# Tuning a minibinder against a bacterial transposase

The target is a bacterial transposase, possibly just one domain of it. The site combines its N-terminal segment, neighbouring helical surfaces and a loop carrying both polar and hydrophobic side chains.

Target sequence: MIVNKDLLFKNTLHSLKEKVTEQTMFTAFLKIYPEEWKQLKTNFSKFNRSKQFGRTIPLPKPEVFLKKEIRVWLKSQK

The starting design, a 71-residue minibinder: SVARVEARLFDEENGNHLFKVLVIDEQGRERPFMALLAKNGQLVLMDTRGDTVEDPEVVRAVRAAAERALQ

The predicted pose of the binder on its target:
């Protein structure tokens, strides 16, 4: 759940002075967009604590989610 | 295809709204999602595996349900 994902990832990519990988993008995103990262973690926690139509349906960890989003986005840029 | 969508608001912060979503197909099969309706009008839809859902039919139906839930 990332609002303006394309813009944020493009800015993160352009900030890199190192090899572009899922991990270097992830580390840079957390550094450049700490408030967006905090909000993402909060949203996942709130969703995981809420009952979803009479049952709990856990999301993956927010770190796993963000790395996957970066991986998919990097593939779409090639 | 989508027969019905139920959306329930569970959080609101800074004009962003988070919804629990259940999409029901014509066979009655239920699929859960999380939706964020952003202040800027963007709808972000995610399944429980963490995959972003971009199918226009599903997104449109979920947006309509989310907007109804805000009334």
């Amino acid at each position: 759940m990332i609002v303006n994902k394309d813009l944020l990832f493009k800015n993160t990519l352009h900030s890199l002075k190192e090899k572009v990988t899922e991990q270097t993008m992830f580390t840079a995103f957390l550094k450049i967009y700490p408030e967006e990262w905090k909000q993402l973690k909060t949203n996942f926690s709130k969703f995981n604590r809420s009952k979803q139509f009479g049952r709990t349906i856990p999301l993956p960890k927010p770190e796993v989610f963000l790395k996957k989003e970066i991986r998919v986005w990097l593939k779409s840029q090639k | 295809s989508v027969a019905r969508v139920e959306a329930r608001l569970f959080d609101e912060e800074n004009g962003n709204h988070l919804f629990k979503v259940l999409v029901i197909d014509e066979q009655g099969r239920e699929r859960p999602f999380m939706a964020l309706l952003a202040k800027n009008g963007q709808l972000v839809l995610m399944d429980t595996r963490g995959d972003t859902v971009e199918d226009p039919e599903v997104v449109r139906a979920v947006r309509a349900a989310a907007e109804r839930a805000l009334q």

The binder meets the target with four strands and their adjoining loops. Broadly, strands 1 and 2 face target K46, F47 and F53, while strands 3 and 4 face target M1, V3, F44 and L59. All structures and binding changes here come from computation, not experiment.

## 1. M46K

M46K is predicted to be very harmful, so the starting design remains the running best. On strand 4, binder M46 nestles among target M1, F44, L59 and F65. With lysine there, the complex cannot be modelled reliably. The two side chains have similar reach, so the likely problem is the cost of burying a charge among hydrophobic groups.

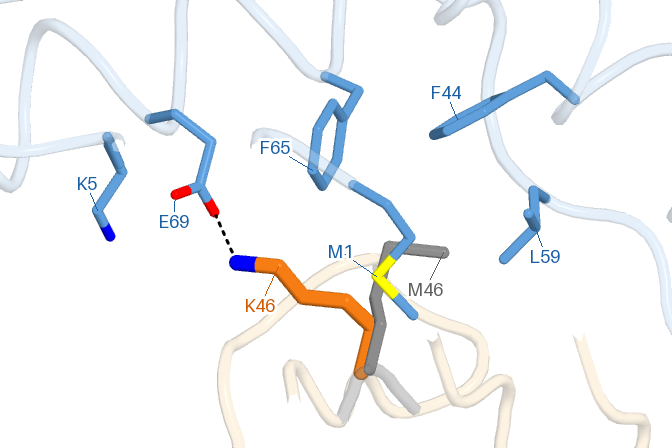
M46K with target M1, K5, F44, L59, F65 and E69, showing the old side chain in gray, the new one in orange and target residues in blue. Dashes in these pictures mark polar contacts in a single prediction; a bond that most other predictions lack is treated as absent in the text.

## 2. G50A

The loop substitution G50A is predicted to be harmless, but offers no gain and is not kept. Binder G50 only grazes target P60, F65 and E69. Alanine rests against P60 and F65, while binder P32 loses its contact with target I57. The gain and loss may simply cancel.

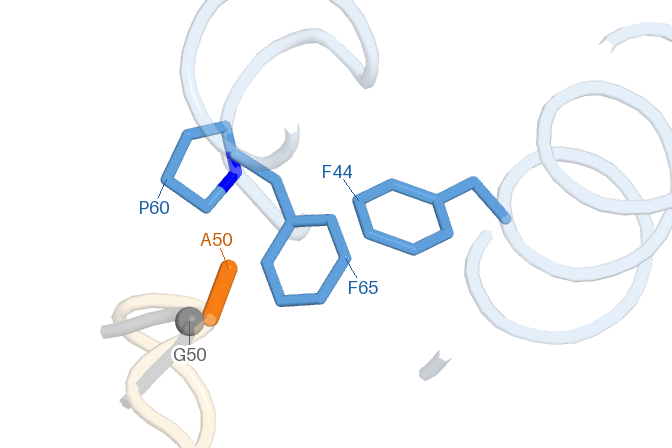
G50A beside target F44, P60 and F65.

## 3. G50L

G50L is predicted to be harmful and is dropped. Where glycine skimmed the surface around target P60 and F65, leucine leaves the binder without a convincing placement. Taken with the alanine mutant, this suggests room for a methyl group but not for a large, branched side chain.

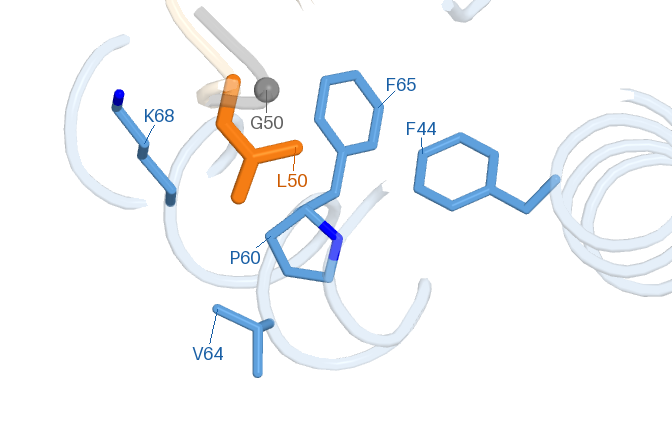
G50L with target F44, P60, V64, F65 and K68.

## 4. Q42E

On strand 4, Q42E is predicted to be very helpful, and this mutant becomes the running best. Binder Q42 hydrogen bonds to the backbone of target N4. Glutamate keeps that bond and also lies against target V3. A carboxylate is a strong hydrogen bond acceptor, so it may anchor this segment more firmly, though the modest change in contacts does not fully explain so large a gain.

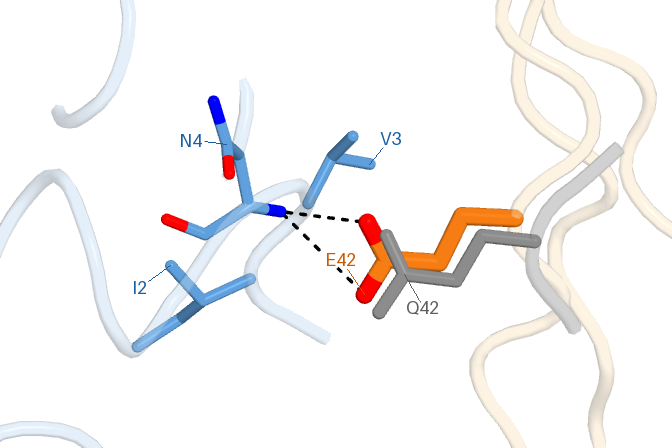
Q42E alongside target I2, V3 and N4.

## 5. L36F

L36F, on strand 3, is predicted to be very harmful and is not carried forward. Binder L36 touches target M1 and V3. Phenylalanine keeps V3 but trades M1 for N43, and binder K20 picks up target K51. One plausible reading is that a broad, rigid ring fits this space poorly, even though it is hydrophobic like leucine.

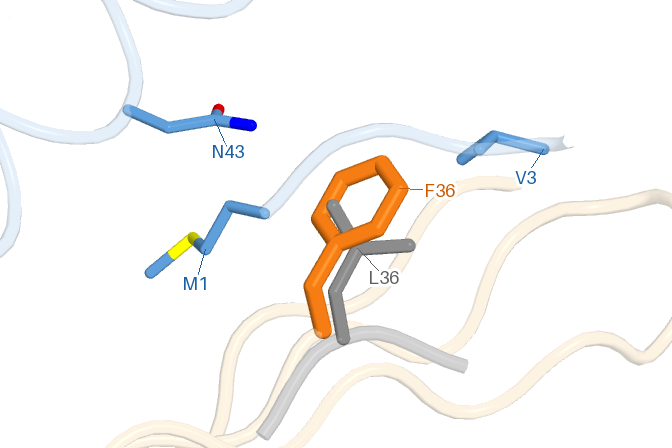
L36F with target M1, V3 and N43.

## 6. E42G

E42G is predicted to be very harmful, so glutamate stays. Glycine removes the side chain that reached target V3 and the N4 backbone, and no dependable bound arrangement emerges. The loss of that anchor is a likely cause, although glycine may also loosen strand 4 itself.

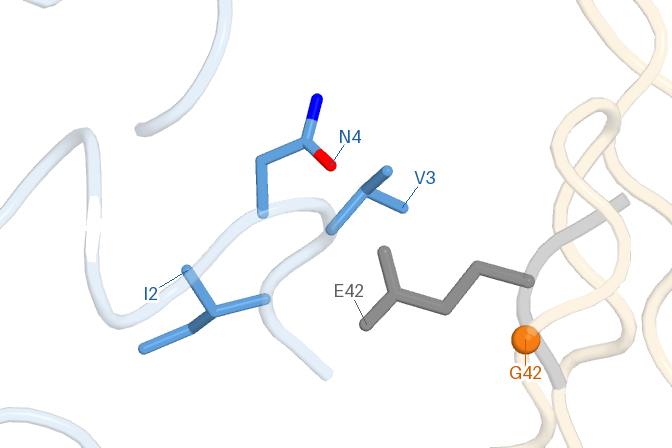
E42G near target I2, V3 and N4.

## 7. F10W

On strand 1, F10W is predicted to be harmful and is set aside. Binder F10 lies across target K46, F47 and S50. Tryptophan retains these and reaches Q52 as well, so the contacts alone do not explain the decline. The larger ring may sit less comfortably despite touching more of the target.

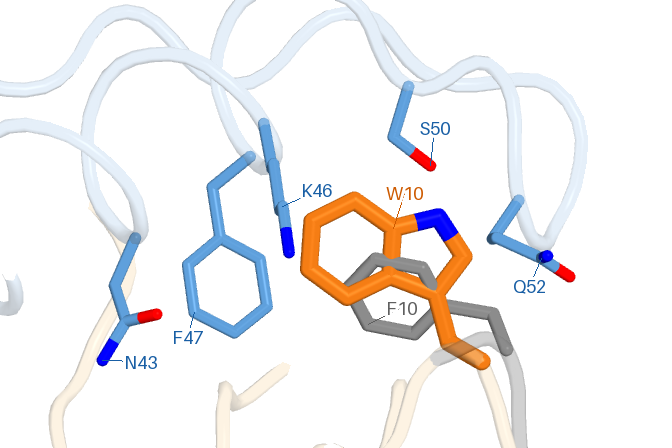
F10W among target N43, K46, F47, S50 and Q52.

## 8. L36D

The L36D mutant is discarded, as the substitution is predicted to be very harmful. Leucine covered target M1 and V3, whereas with aspartate the binder's position becomes uncertain. A short, charged side chain probably cannot provide that nonpolar cover, and it is costly to shield from water.

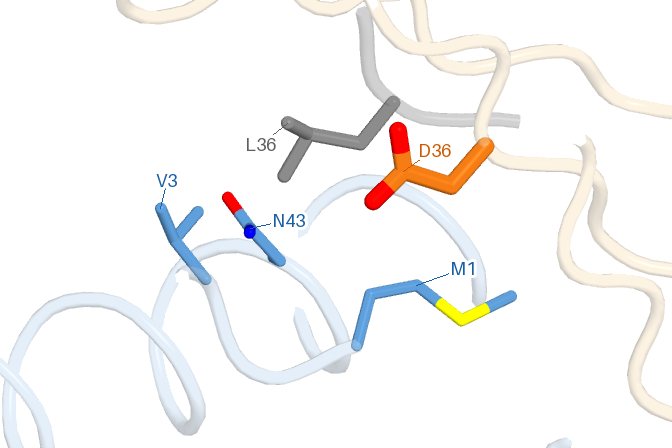
L36D beside target M1, V3 and N43.

## 9. D47P

D47P, in the loop after strand 4, is predicted to be very harmful and is not kept. Binder D47 only brushes target L59, and proline makes no lasting contact. Elsewhere, binder L18 loses target F47 and binder T52 loses its hydrogen bond to target E69, while new contacts form with target Q52 and M1. Proline restricts the backbone, so it may reshape the loop and disturb the wider interface.

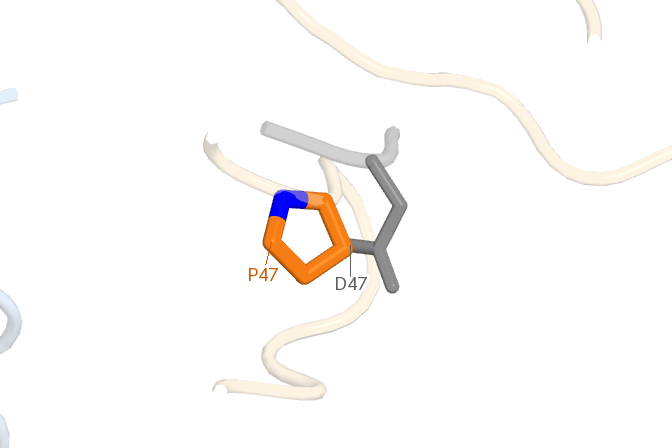
D47P on the binder, with no target residue close enough to draw.

## 10. M34F

M34F is predicted to be helpful, making M34F/Q42E the running best. At this strand 3 position, both side chains contact target F47 and L59. The gain comes despite binder K20 losing target S50 and binder T48 losing target I57. With its partners unchanged, phenylalanine may fill the hydrophobic space better or give up less flexibility on binding.

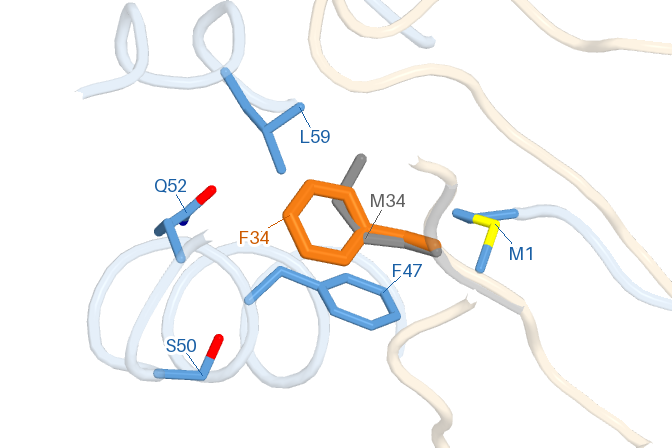
M34F with target M1, F47, S50, Q52 and L59.

## 11. T52L

The loop substitution T52L is predicted to be harmful, and threonine is retained. Binder T52 hydrogen bonds to target E69, whereas leucine can only lean against E69 and F65. Binder V44 also loses target V3, and the salt bridge from binder E54 to target K5 disappears. Nonpolar contact seems a poor replacement for a polar partner beside a carboxylate.

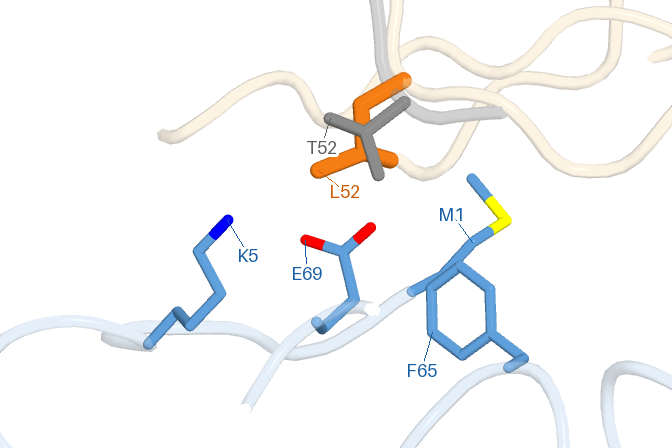
T52L near target M1, K5, F65 and E69.

## 12. L36F

With F34 now in the binder, L36F is again predicted to be very harmful and is dropped. This time the ring keeps both of leucine's partners, target M1 and V3, and adds N43, while binder V44 loses V3. Losing M1 therefore cannot explain both phenylalanine mutants. An awkward ring shape would fit both.

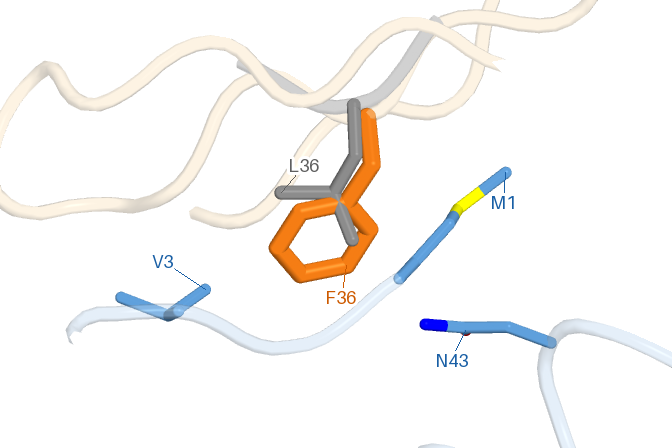
L36F alongside target M1, V3 and N43.

## 13. V21F

V21F, on strand 2, is predicted to be harmful, leaving the running best unchanged. Neither side chain makes more than glancing contact with target F53. Around it, binder R8 gains target F53 and binder K20 gains target S50, but binder P32 loses F53 and binder E54 loses target K5. The effect looks indirect, perhaps arising from extra bulk within the binder's own fold.

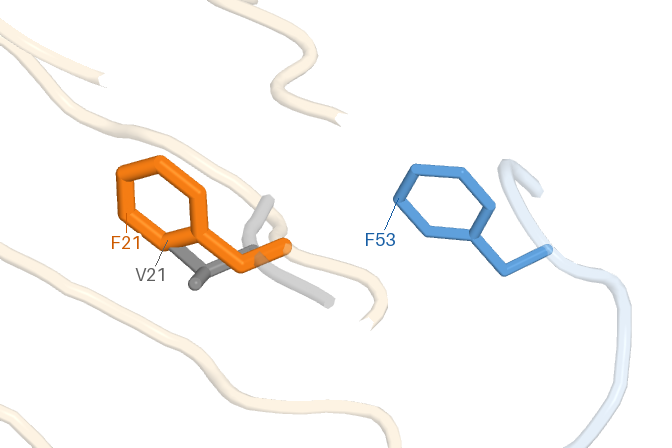
V21F with target F53.

## 14. L36R

L36R is predicted to be harmless, with no clear advantage, so leucine stays. Arginine preserves the contacts with target M1 and V3, hydrogen bonds to the M1 backbone and forms a salt bridge with the target's E36. Its flexible hydrocarbon stem can probably stand in for leucine in a way that aspartate and phenylalanine cannot. The new polar bonds may only repay the cost of taking its charge partly out of water.

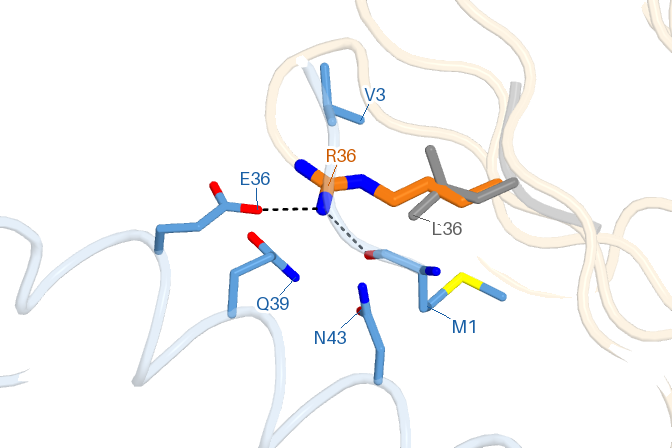
Binder substitution L36R with target M1, V3, E36, Q39 and N43.

## 15. K20N

On strand 2, K20N is predicted to be helpful, and K20N/M34F/Q42E becomes the running best. Binder K20 touched only target F53. Asparagine keeps that contact, settles against target Q52 and hydrogen bonds to S50 and the Q52 backbone. Its short amide appears well matched to this loop's polar groups.

Other shifts may contribute. Binder E6 and R8 gain target F53, and binder E30 forms a salt bridge with target R55, although binder P32 loses F53 and binder E54 loses target K5.

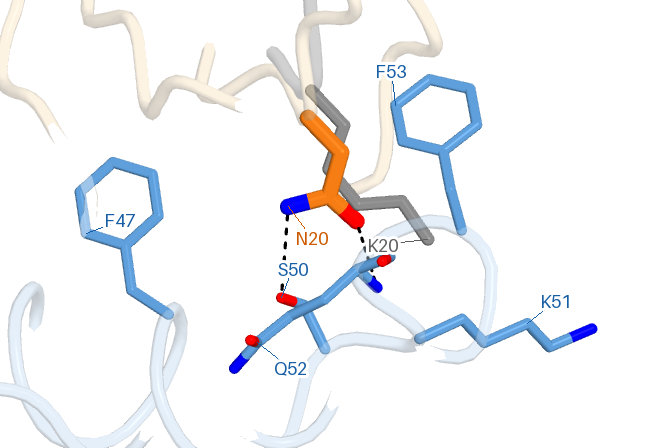
K20N beside target F47, S50, K51, Q52 and F53.

## 16. E42T

E42T is predicted to be harmful and is not adopted. Glutamate reached target V3 and the N4 backbone, but threonine holds no consistent contact. A restored salt bridge between binder E54 and target K5 does not make up the difference. Threonine generally suits strands, so insufficient reach is the likelier problem. Together, the variants here suggest that both length and the carboxylate matter.

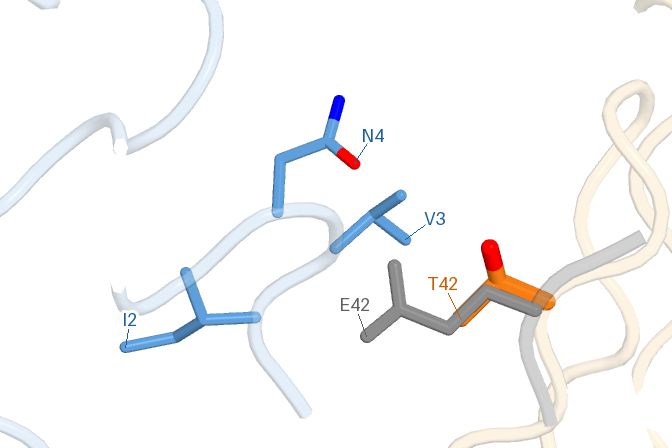
E42T with target I2, V3 and N4.

## 17. L18Y

L18Y, on strand 2, is predicted to be very harmful, so leucine remains. Binder L18 sits against target N43, K46 and F47. Tyrosine gives up K46, reaches M1 and hydrogen bonds to N43, but the binder shifts on the target. Binder F10 loses target K46 and F47, and binder R8 loses target F53. The longer side chain probably pushes its neighbours out of place.

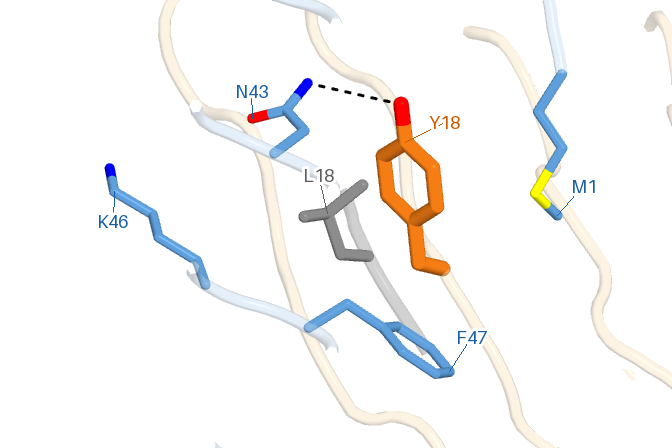
L18Y among target M1, N43, K46 and F47.

## 18. R8V

On strand 1, R8V is predicted to be harmful and is left out. Binder R8 rests on target F53, while valine finds no steady partner. Binder F10 also loses target K46, F47 and S50, and binder E13 approaches the like-charged target E35. New contacts from binder L9 and N14 do not compensate. Arginine's long reach may help hold this strand in position.

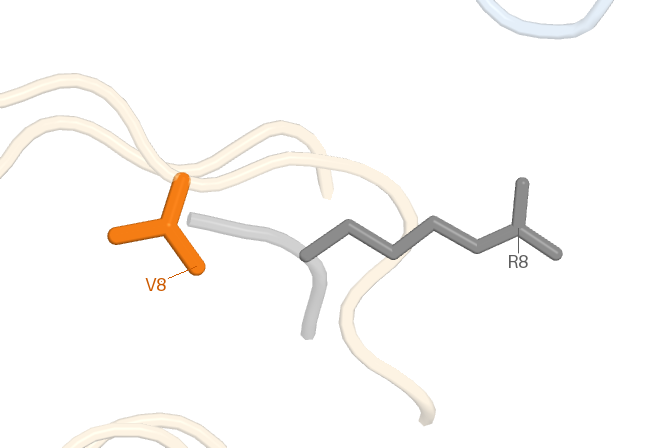
R8V with the old binder laid onto the new pose and no target residue close enough to draw.

## What this target wants from a binder

The best design overall is K20N/M34F/Q42E. It is predicted to bind far better than the starting design, and its interface is modelled with confidence.

Final sequence: SVARVEARLFDEENGNHLFNVLVIDEQGRERPFFALLAKNGELVLMDTRGDTVEDPEVVRAVRAAAERALQ

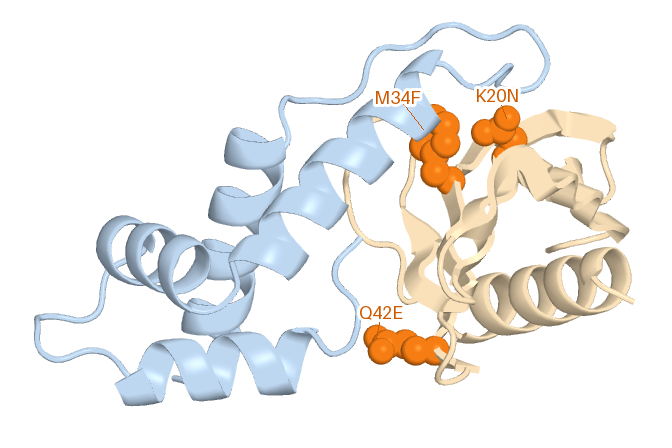
The whole final complex, with the target in pale blue, the binder in pale orange and side chains that differ from the start as orange spheres.

The predictions favor a closely fitted hydrophobic centre. That means binder F34 against target F47 and L59, binder M46 among target M1, F44, L59 and F65, and binder F10 and L18 along target K46 and F47. Binder position 36 suits a side chain with an aliphatic stretch to cover target M1 and V3, either leucine or arginine.

Around that centre, they favor polar groups with suitable reach: binder E42 at the target N4 backbone, binder N20 at target S50 and Q52, and binder T52 at target E69. Binder R8 is preferred over valine beside target F53. Salt bridges from binder D11 and E13 to target K46, and from binder D51 to target K68, appear in both the starting and final models, but those positions are untested.

The predictions argue against lysine at binder position 46, aspartate or phenylalanine at 36, and short side chains at 42. They also disfavor larger aromatic residues at 10, 18 and 21, proline at 47, and leucine at 50 or 52. Extra contact is worth pursuing only where the side chain suits the space and the chemistry of its neighbours.